The target is a DinB superfamily protein from Cryptosporangium.

Target sequence: MTDRRTPFIVGDESATLLAFLAYLRQAIIRKIEDLSESEARRSVVPSGTSLAGLVKHLTVAERYWFRHVWAGDPGVEWDRHSWDVADDVTVDQLIDDYREAWKESDRLIEAAPDLDAPCAEEYRSHRLSLRWVLVHMIEETSRHAGHADITRELIDGSTGR

The binder is an 85-residue minibinder with this starting sequence: GAYNKEKLDKLAEKLEKAVKEVKELVKNAPKDVLRVALEKLIKAKDEYENEYYAQGGGGWVADETFENLLSNFKTAYKKIMEKLQ

The site on the target combines helix residues, including His57, Tyr64, Trp65, His144 and His147, with several loops. These supply Ser47 and Thr49, a stretch containing Trp78, Arg80 and Trp83, and another containing Glu122, Tyr123 and Arg124.

Every structure and binding outcome described here is computed, not measured. Each step makes one substitution in the running best binder, initially the starting design.

## Step 1: Position 71

How does Ser71→Asp, in the binder's helix 3, fare?

It scores level with the starting design and is not kept. Like serine, aspartate rests against target Tyr123 and Arg124 and hydrogen-bonds to the Arg124 backbone. Its charge adds no salt bridge, while the bridge from binder Lys78 to target Glu122 disappears.

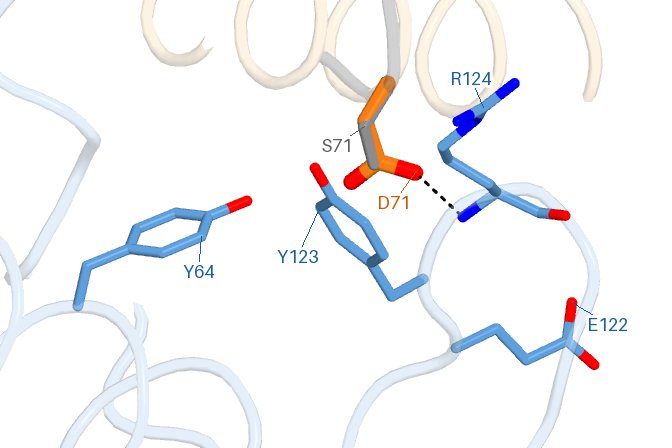
Ser71→Asp is shown near target Tyr123 and Arg124, with the old side chain gray, the new one orange and target residues blue. In every panel, a dashed line is a polar contact in that particular model; only those that persist from model to model count as bonds in the text.

## Step 2: Position 68

What does Asn68→Ile do in helix 3?

It scores far above the starting design and becomes the running best. Isoleucine gives up asparagine's hydrogen bond to target Tyr123 but still lies against target Tyr64 and Trp78, whose rings probably favor a nonpolar neighbor of this shape. New hydrogen bonds also join binder Asp9 to target His81 and binder Glu64 to target Trp65.

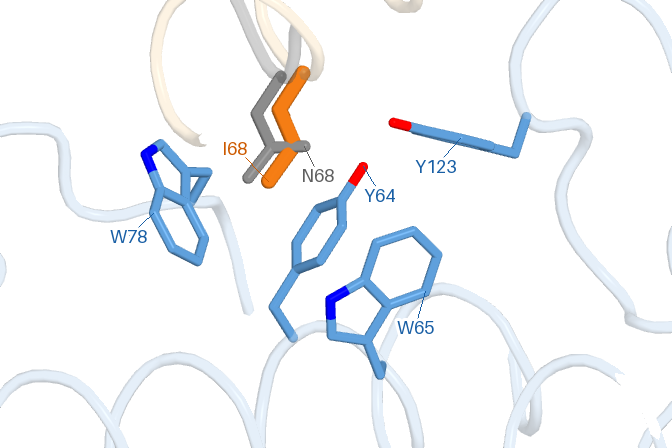
Asn68→Ile is shown with target Tyr64, Trp65, Trp78 and Tyr123.

## Step 3: Position 65

Where does Thr65→Asn, also in helix 3, rank?

The variant ties with the running best, so threonine stays. Both residues hydrogen-bond to target Trp78 and touch target Arg80. Asparagine adds a bond to the Arg80 backbone, perhaps offset by packing lost elsewhere.

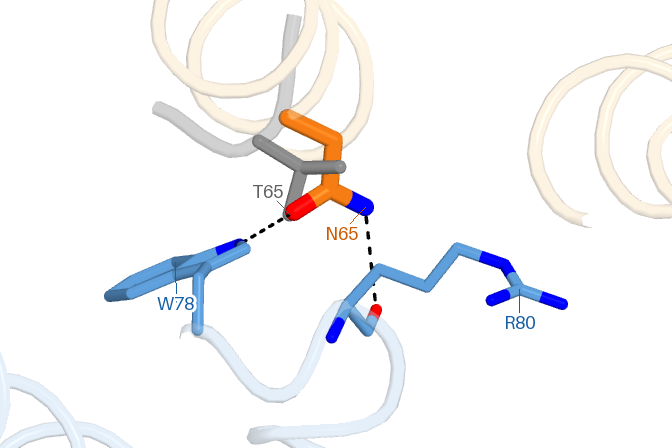
Thr65→Asn appears beside target Trp78 and Arg80.

## Step 4: Position 68

What follows from Ile68→Leu?

Leucine scores far below isoleucine and is rejected. It touches target Tyr64, Trp78 and even Tyr123, but binder Asp9 loses its links to target Arg80 and His81, and binder Glu64 its bond to target Trp65. As the two side chains are isomers, the position of the branch likely affects how the binder seats.

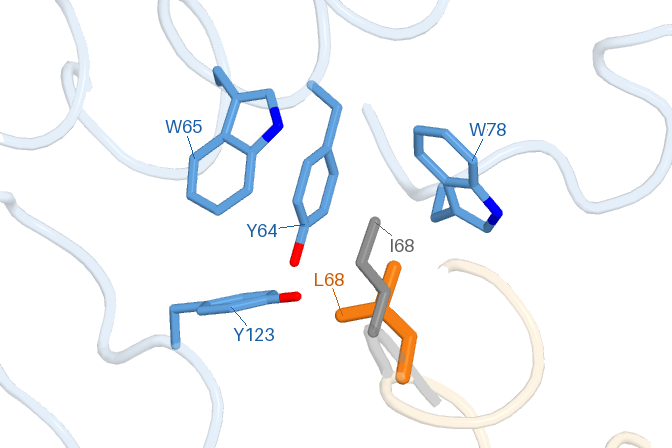
Ile68→Leu is drawn among target Tyr64, Trp65, Trp78 and Tyr123.

## Step 5: Position 67

How does Glu67→Leu in helix 3 compare?

It scores about even with the running best and is set aside. Glutamate only grazes target Tyr123 here, and leucine merely brushes Tyr123 and Arg124, apparently burying too little surface to matter.

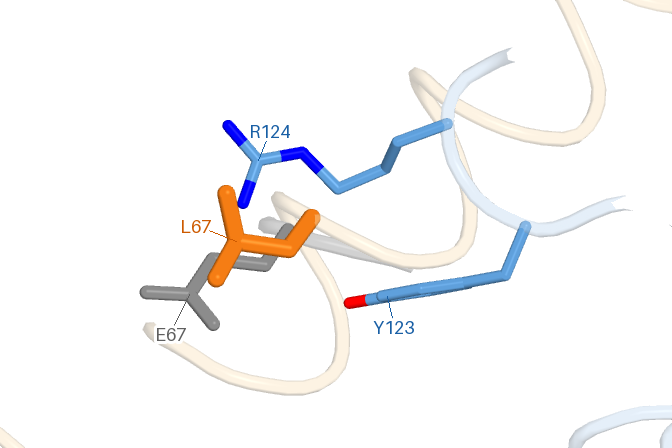
Glu67→Leu is shown near target Tyr123 and Arg124.

## Step 6: Position 16

What happens with Glu16→Arg in helix 1?

The design falls far below the running best, and glutamate remains. Glutamate lies against target Arg80 and forms a salt bridge with it. Arginine pairs with target Glu77 instead but brings positive charge close to Arg80, so repulsion probably compounds the lost attraction.

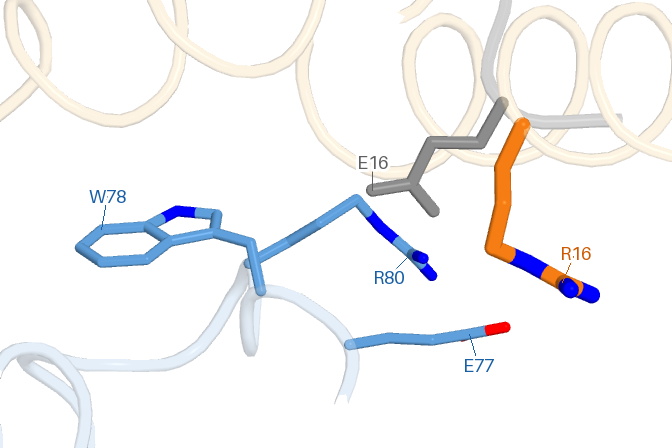
Glu16→Arg appears with target Glu77, Trp78 and Arg80.

## Step 7: Position 65

What is the effect of Thr65→Leu?

This variant scores below the running best and is dropped. Leucine still touches target Arg80 but cannot hydrogen-bond to target Trp78, a likely cause of the decline. Binder Asp9 and Glu64 lose polar contacts too.

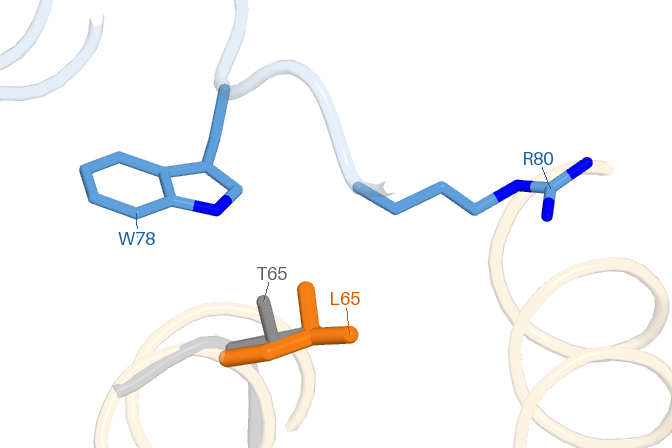
Thr65→Leu is drawn beside target Trp78 and Arg80.

## Step 8: Position 13

How does Glu13→Ser in helix 1 perform?

The outcome is essentially unchanged, and glutamate stays. The shorter serine hardly reaches target Arg80, which glutamate leans on, suggesting that this contact contributes little.

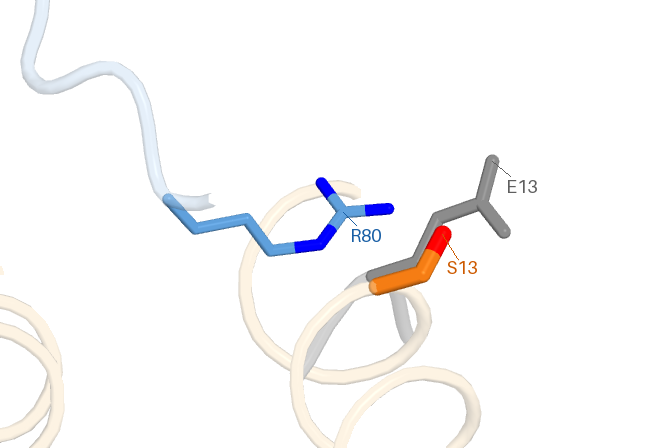
Glu13→Ser is shown with target Arg80.

## Step 9: Position 64

Where does Glu64→Lys in helix 3 land?

It scores on a par with the running best and is not adopted. Lysine keeps contact with target Trp78 and exchanges hydrogen bonds to target His57 and Trp65 for one to His136. Removing a negative charge near target Glu140 may balance the loss.

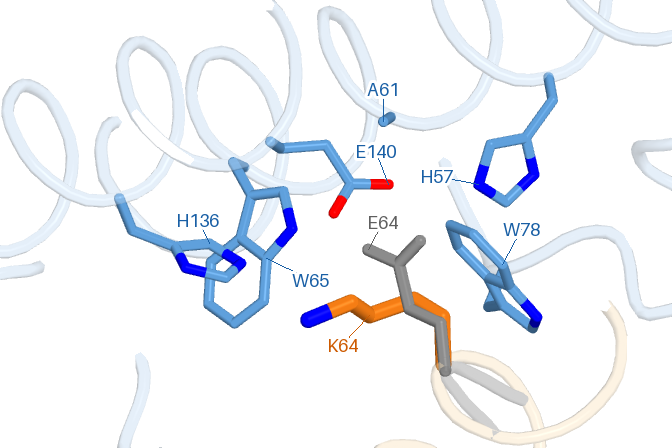
Glu64→Lys appears among target His57, Trp65, Trp78, His136 and Glu140.

## Step 10: Position 61

What comes of Val61→Phe, in a binder loop?

The two designs score alike, so valine stays. Valine touches target Thr49 and Trp83, with a backbone hydrogen bond to the latter. Phenylalanine touches target Ser47 and Trp83 without that bond, seemingly an even trade.

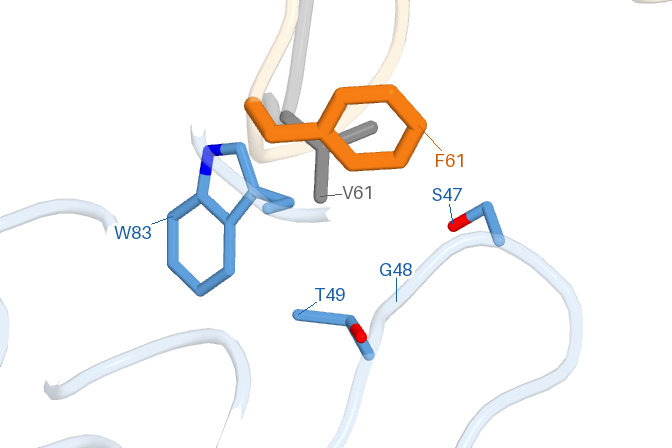
Val61→Phe is shown with target Ser47, Thr49 and Trp83.

## Step 11: Position 63

How does Asp63→Glu in helix 3 fare?

It scores above the running best and is carried forward alongside Ile68. Neither side chain makes a lasting contact with the target, so the contacts do not explain the gain.

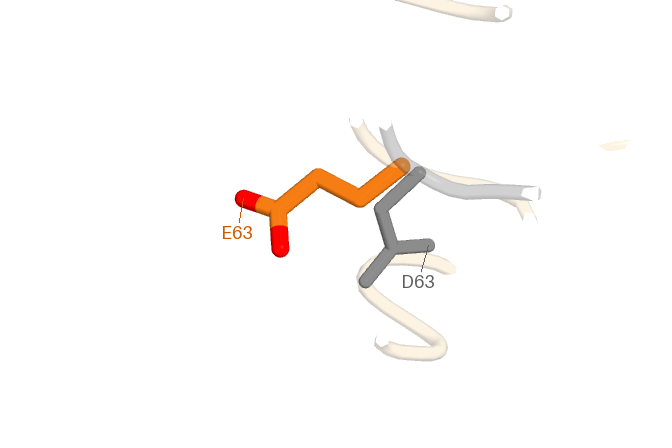
Asp63→Glu is shown with no target residue near enough to draw.

## Step 12: Position 16

What does Glu16→Ile do?

Isoleucine scores below glutamate and is discarded. It preserves packing against target Arg80 but not the salt bridge, and binder Glu13 slips away from that arginine. Together with step 6, this suggests that the negative charge matters.

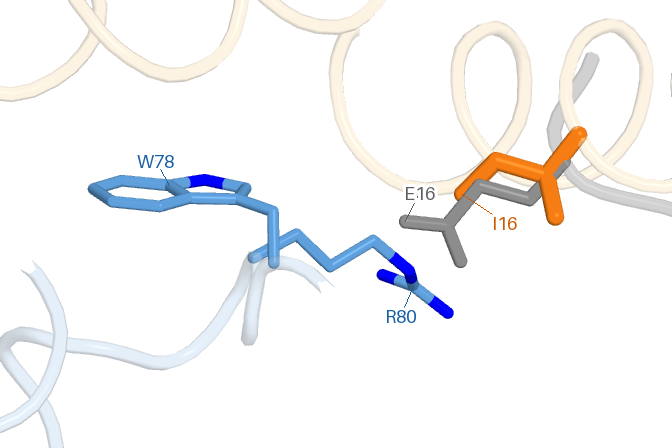
Glu16→Ile appears near target Trp78 and Arg80.

## Step 13: Position 74

How does Lys74→Arg in helix 3 compare?

It roughly matches the running best and is not kept. Lysine's packing against target Arg124 is lost, and either residue leaves a positive charge beside that positive side chain.

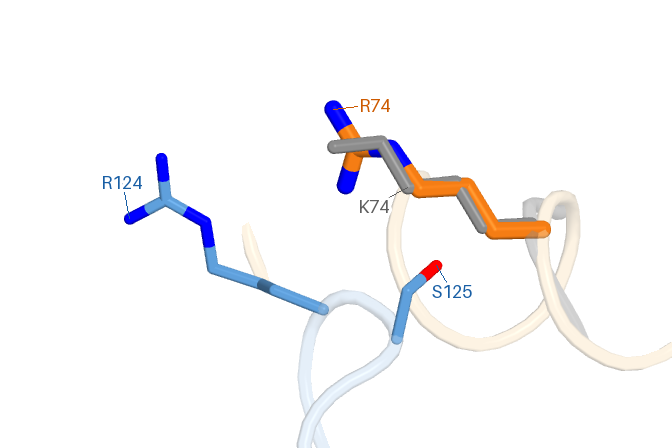
Lys74→Arg is drawn with target Arg124 and Ser125.

## Step 14: Position 5

What follows from Lys5→Met in helix 1?

The design scores about the same, and lysine remains. Methionine forfeits the salt bridge to target Asp84, and binder Tyr3 leaves target Ser47, so neither contact seems essential.

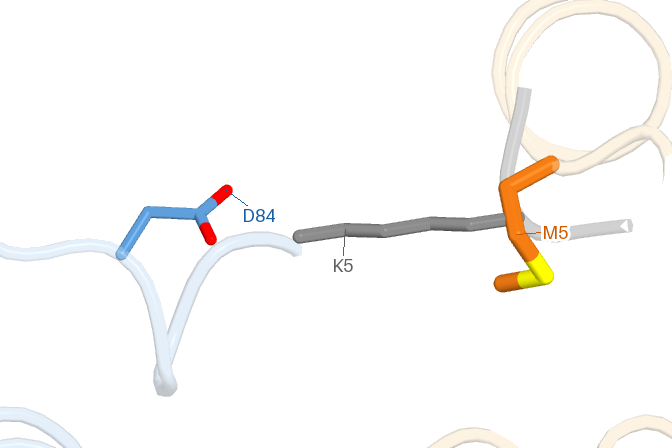
Lys5→Met is shown with target Asp84.

## Step 15: Position 65

Where does Thr65→Val rank?

Valine scores far below threonine, which is retained. It has nearly the same shape and still touches target Arg80, but a methyl replaces the hydroxyl and the hydrogen bond to target Trp78 vanishes. That bond looks important, although binder Asp9 and Glu64 again lose polar contacts as well.

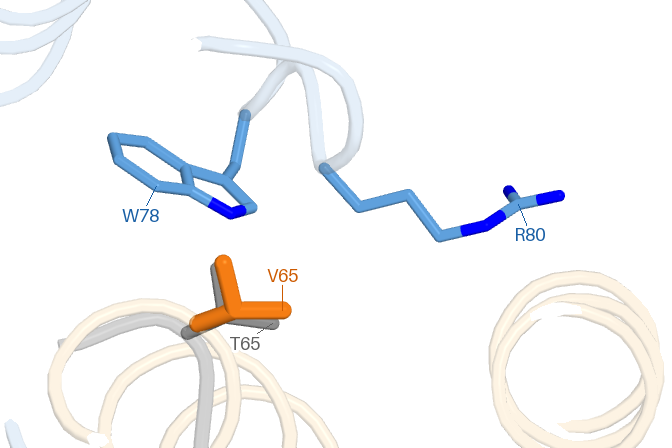
Thr65→Val appears beside target Trp78 and Arg80.

## Step 16: Position 74

What is the effect of Lys74→Asp?

The variant scores above the running best and replaces it. A like-charge pairing with target Arg124 becomes a salt bridge, plausibly explaining why aspartate helps where arginine does not. Binder Leu70 also settles against Arg124, and binder Ile68 reaches target Tyr123.

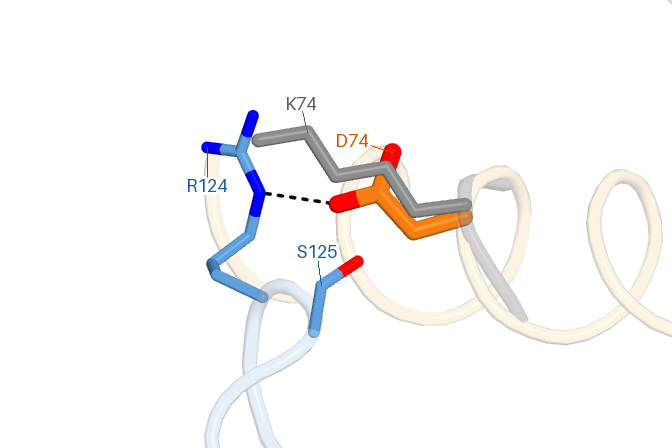
Lys74→Asp is drawn with target Arg124 and Ser125.

## Step 17: Position 68

How does Ile68→Trp perform?

It lands far below the running best, so isoleucine stays. Tryptophan retains target Tyr64 and Trp78, loses Tyr123, and extends to Arg80 and Glu77, hydrogen-bonding to the latter. Binder Asp9, Glu13 and Glu16 each lose an interaction with target Arg80, suggesting that the bulky ring disturbs its fit against helix 1.

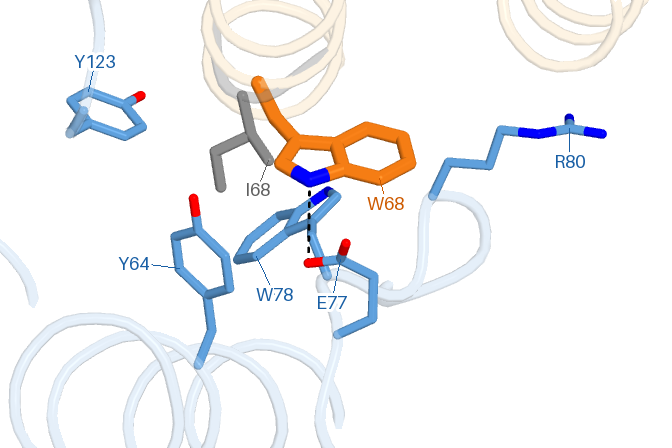
Ile68→Trp is shown among target Tyr64, Glu77, Trp78, Arg80 and Tyr123.

## What the predictions favor

The overall best design carries Asp63→Glu + Asn68→Ile + Lys74→Asp. It scores far above the start, and its interface is predicted with confidence.

Final sequence: GAYNKEKLDKLAEKLEKAVKEVKELVKNAPKDVLRVALEKLIKAKDEYENEYYAQGGGGWVAEETFEILLSNFDTAYKKIMEKLQ

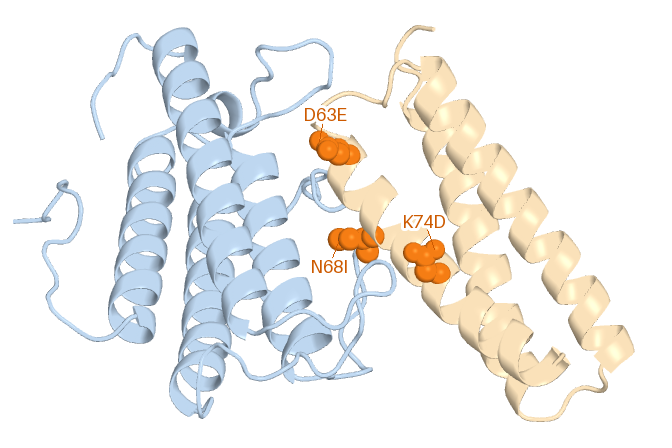
The final complex is shown with the target pale blue, the binder pale orange and the side chains that differ from the start as orange spheres.

The predictions favor isoleucine at binder position 68, against target Tyr64, Trp78 and Tyr123, and a small polar residue at 65, threonine or asparagine, that hydrogen-bonds to Trp78. They also favor acids facing the target's arginines: binder Glu16 at Arg80 and binder Asp74 at Arg124. Glutamate is preferred to aspartate at binder position 63, for unclear reasons.

Binder Trp60 nestles against target Thr49, Trp83, His144 and His147, and binder Asp9 forms a bridge to target Arg80 that several poorer variants lose. Neither is substituted, so their importance is only inferred. Binder positions 5, 13, 61, 64, 67 and 71 each tolerate the one alternative tried.

For stronger predicted binding, avoid asparagine, leucine or tryptophan at binder position 68, nonpolar residues at 65, loss of the acid at 16, and positive charge facing either target arginine.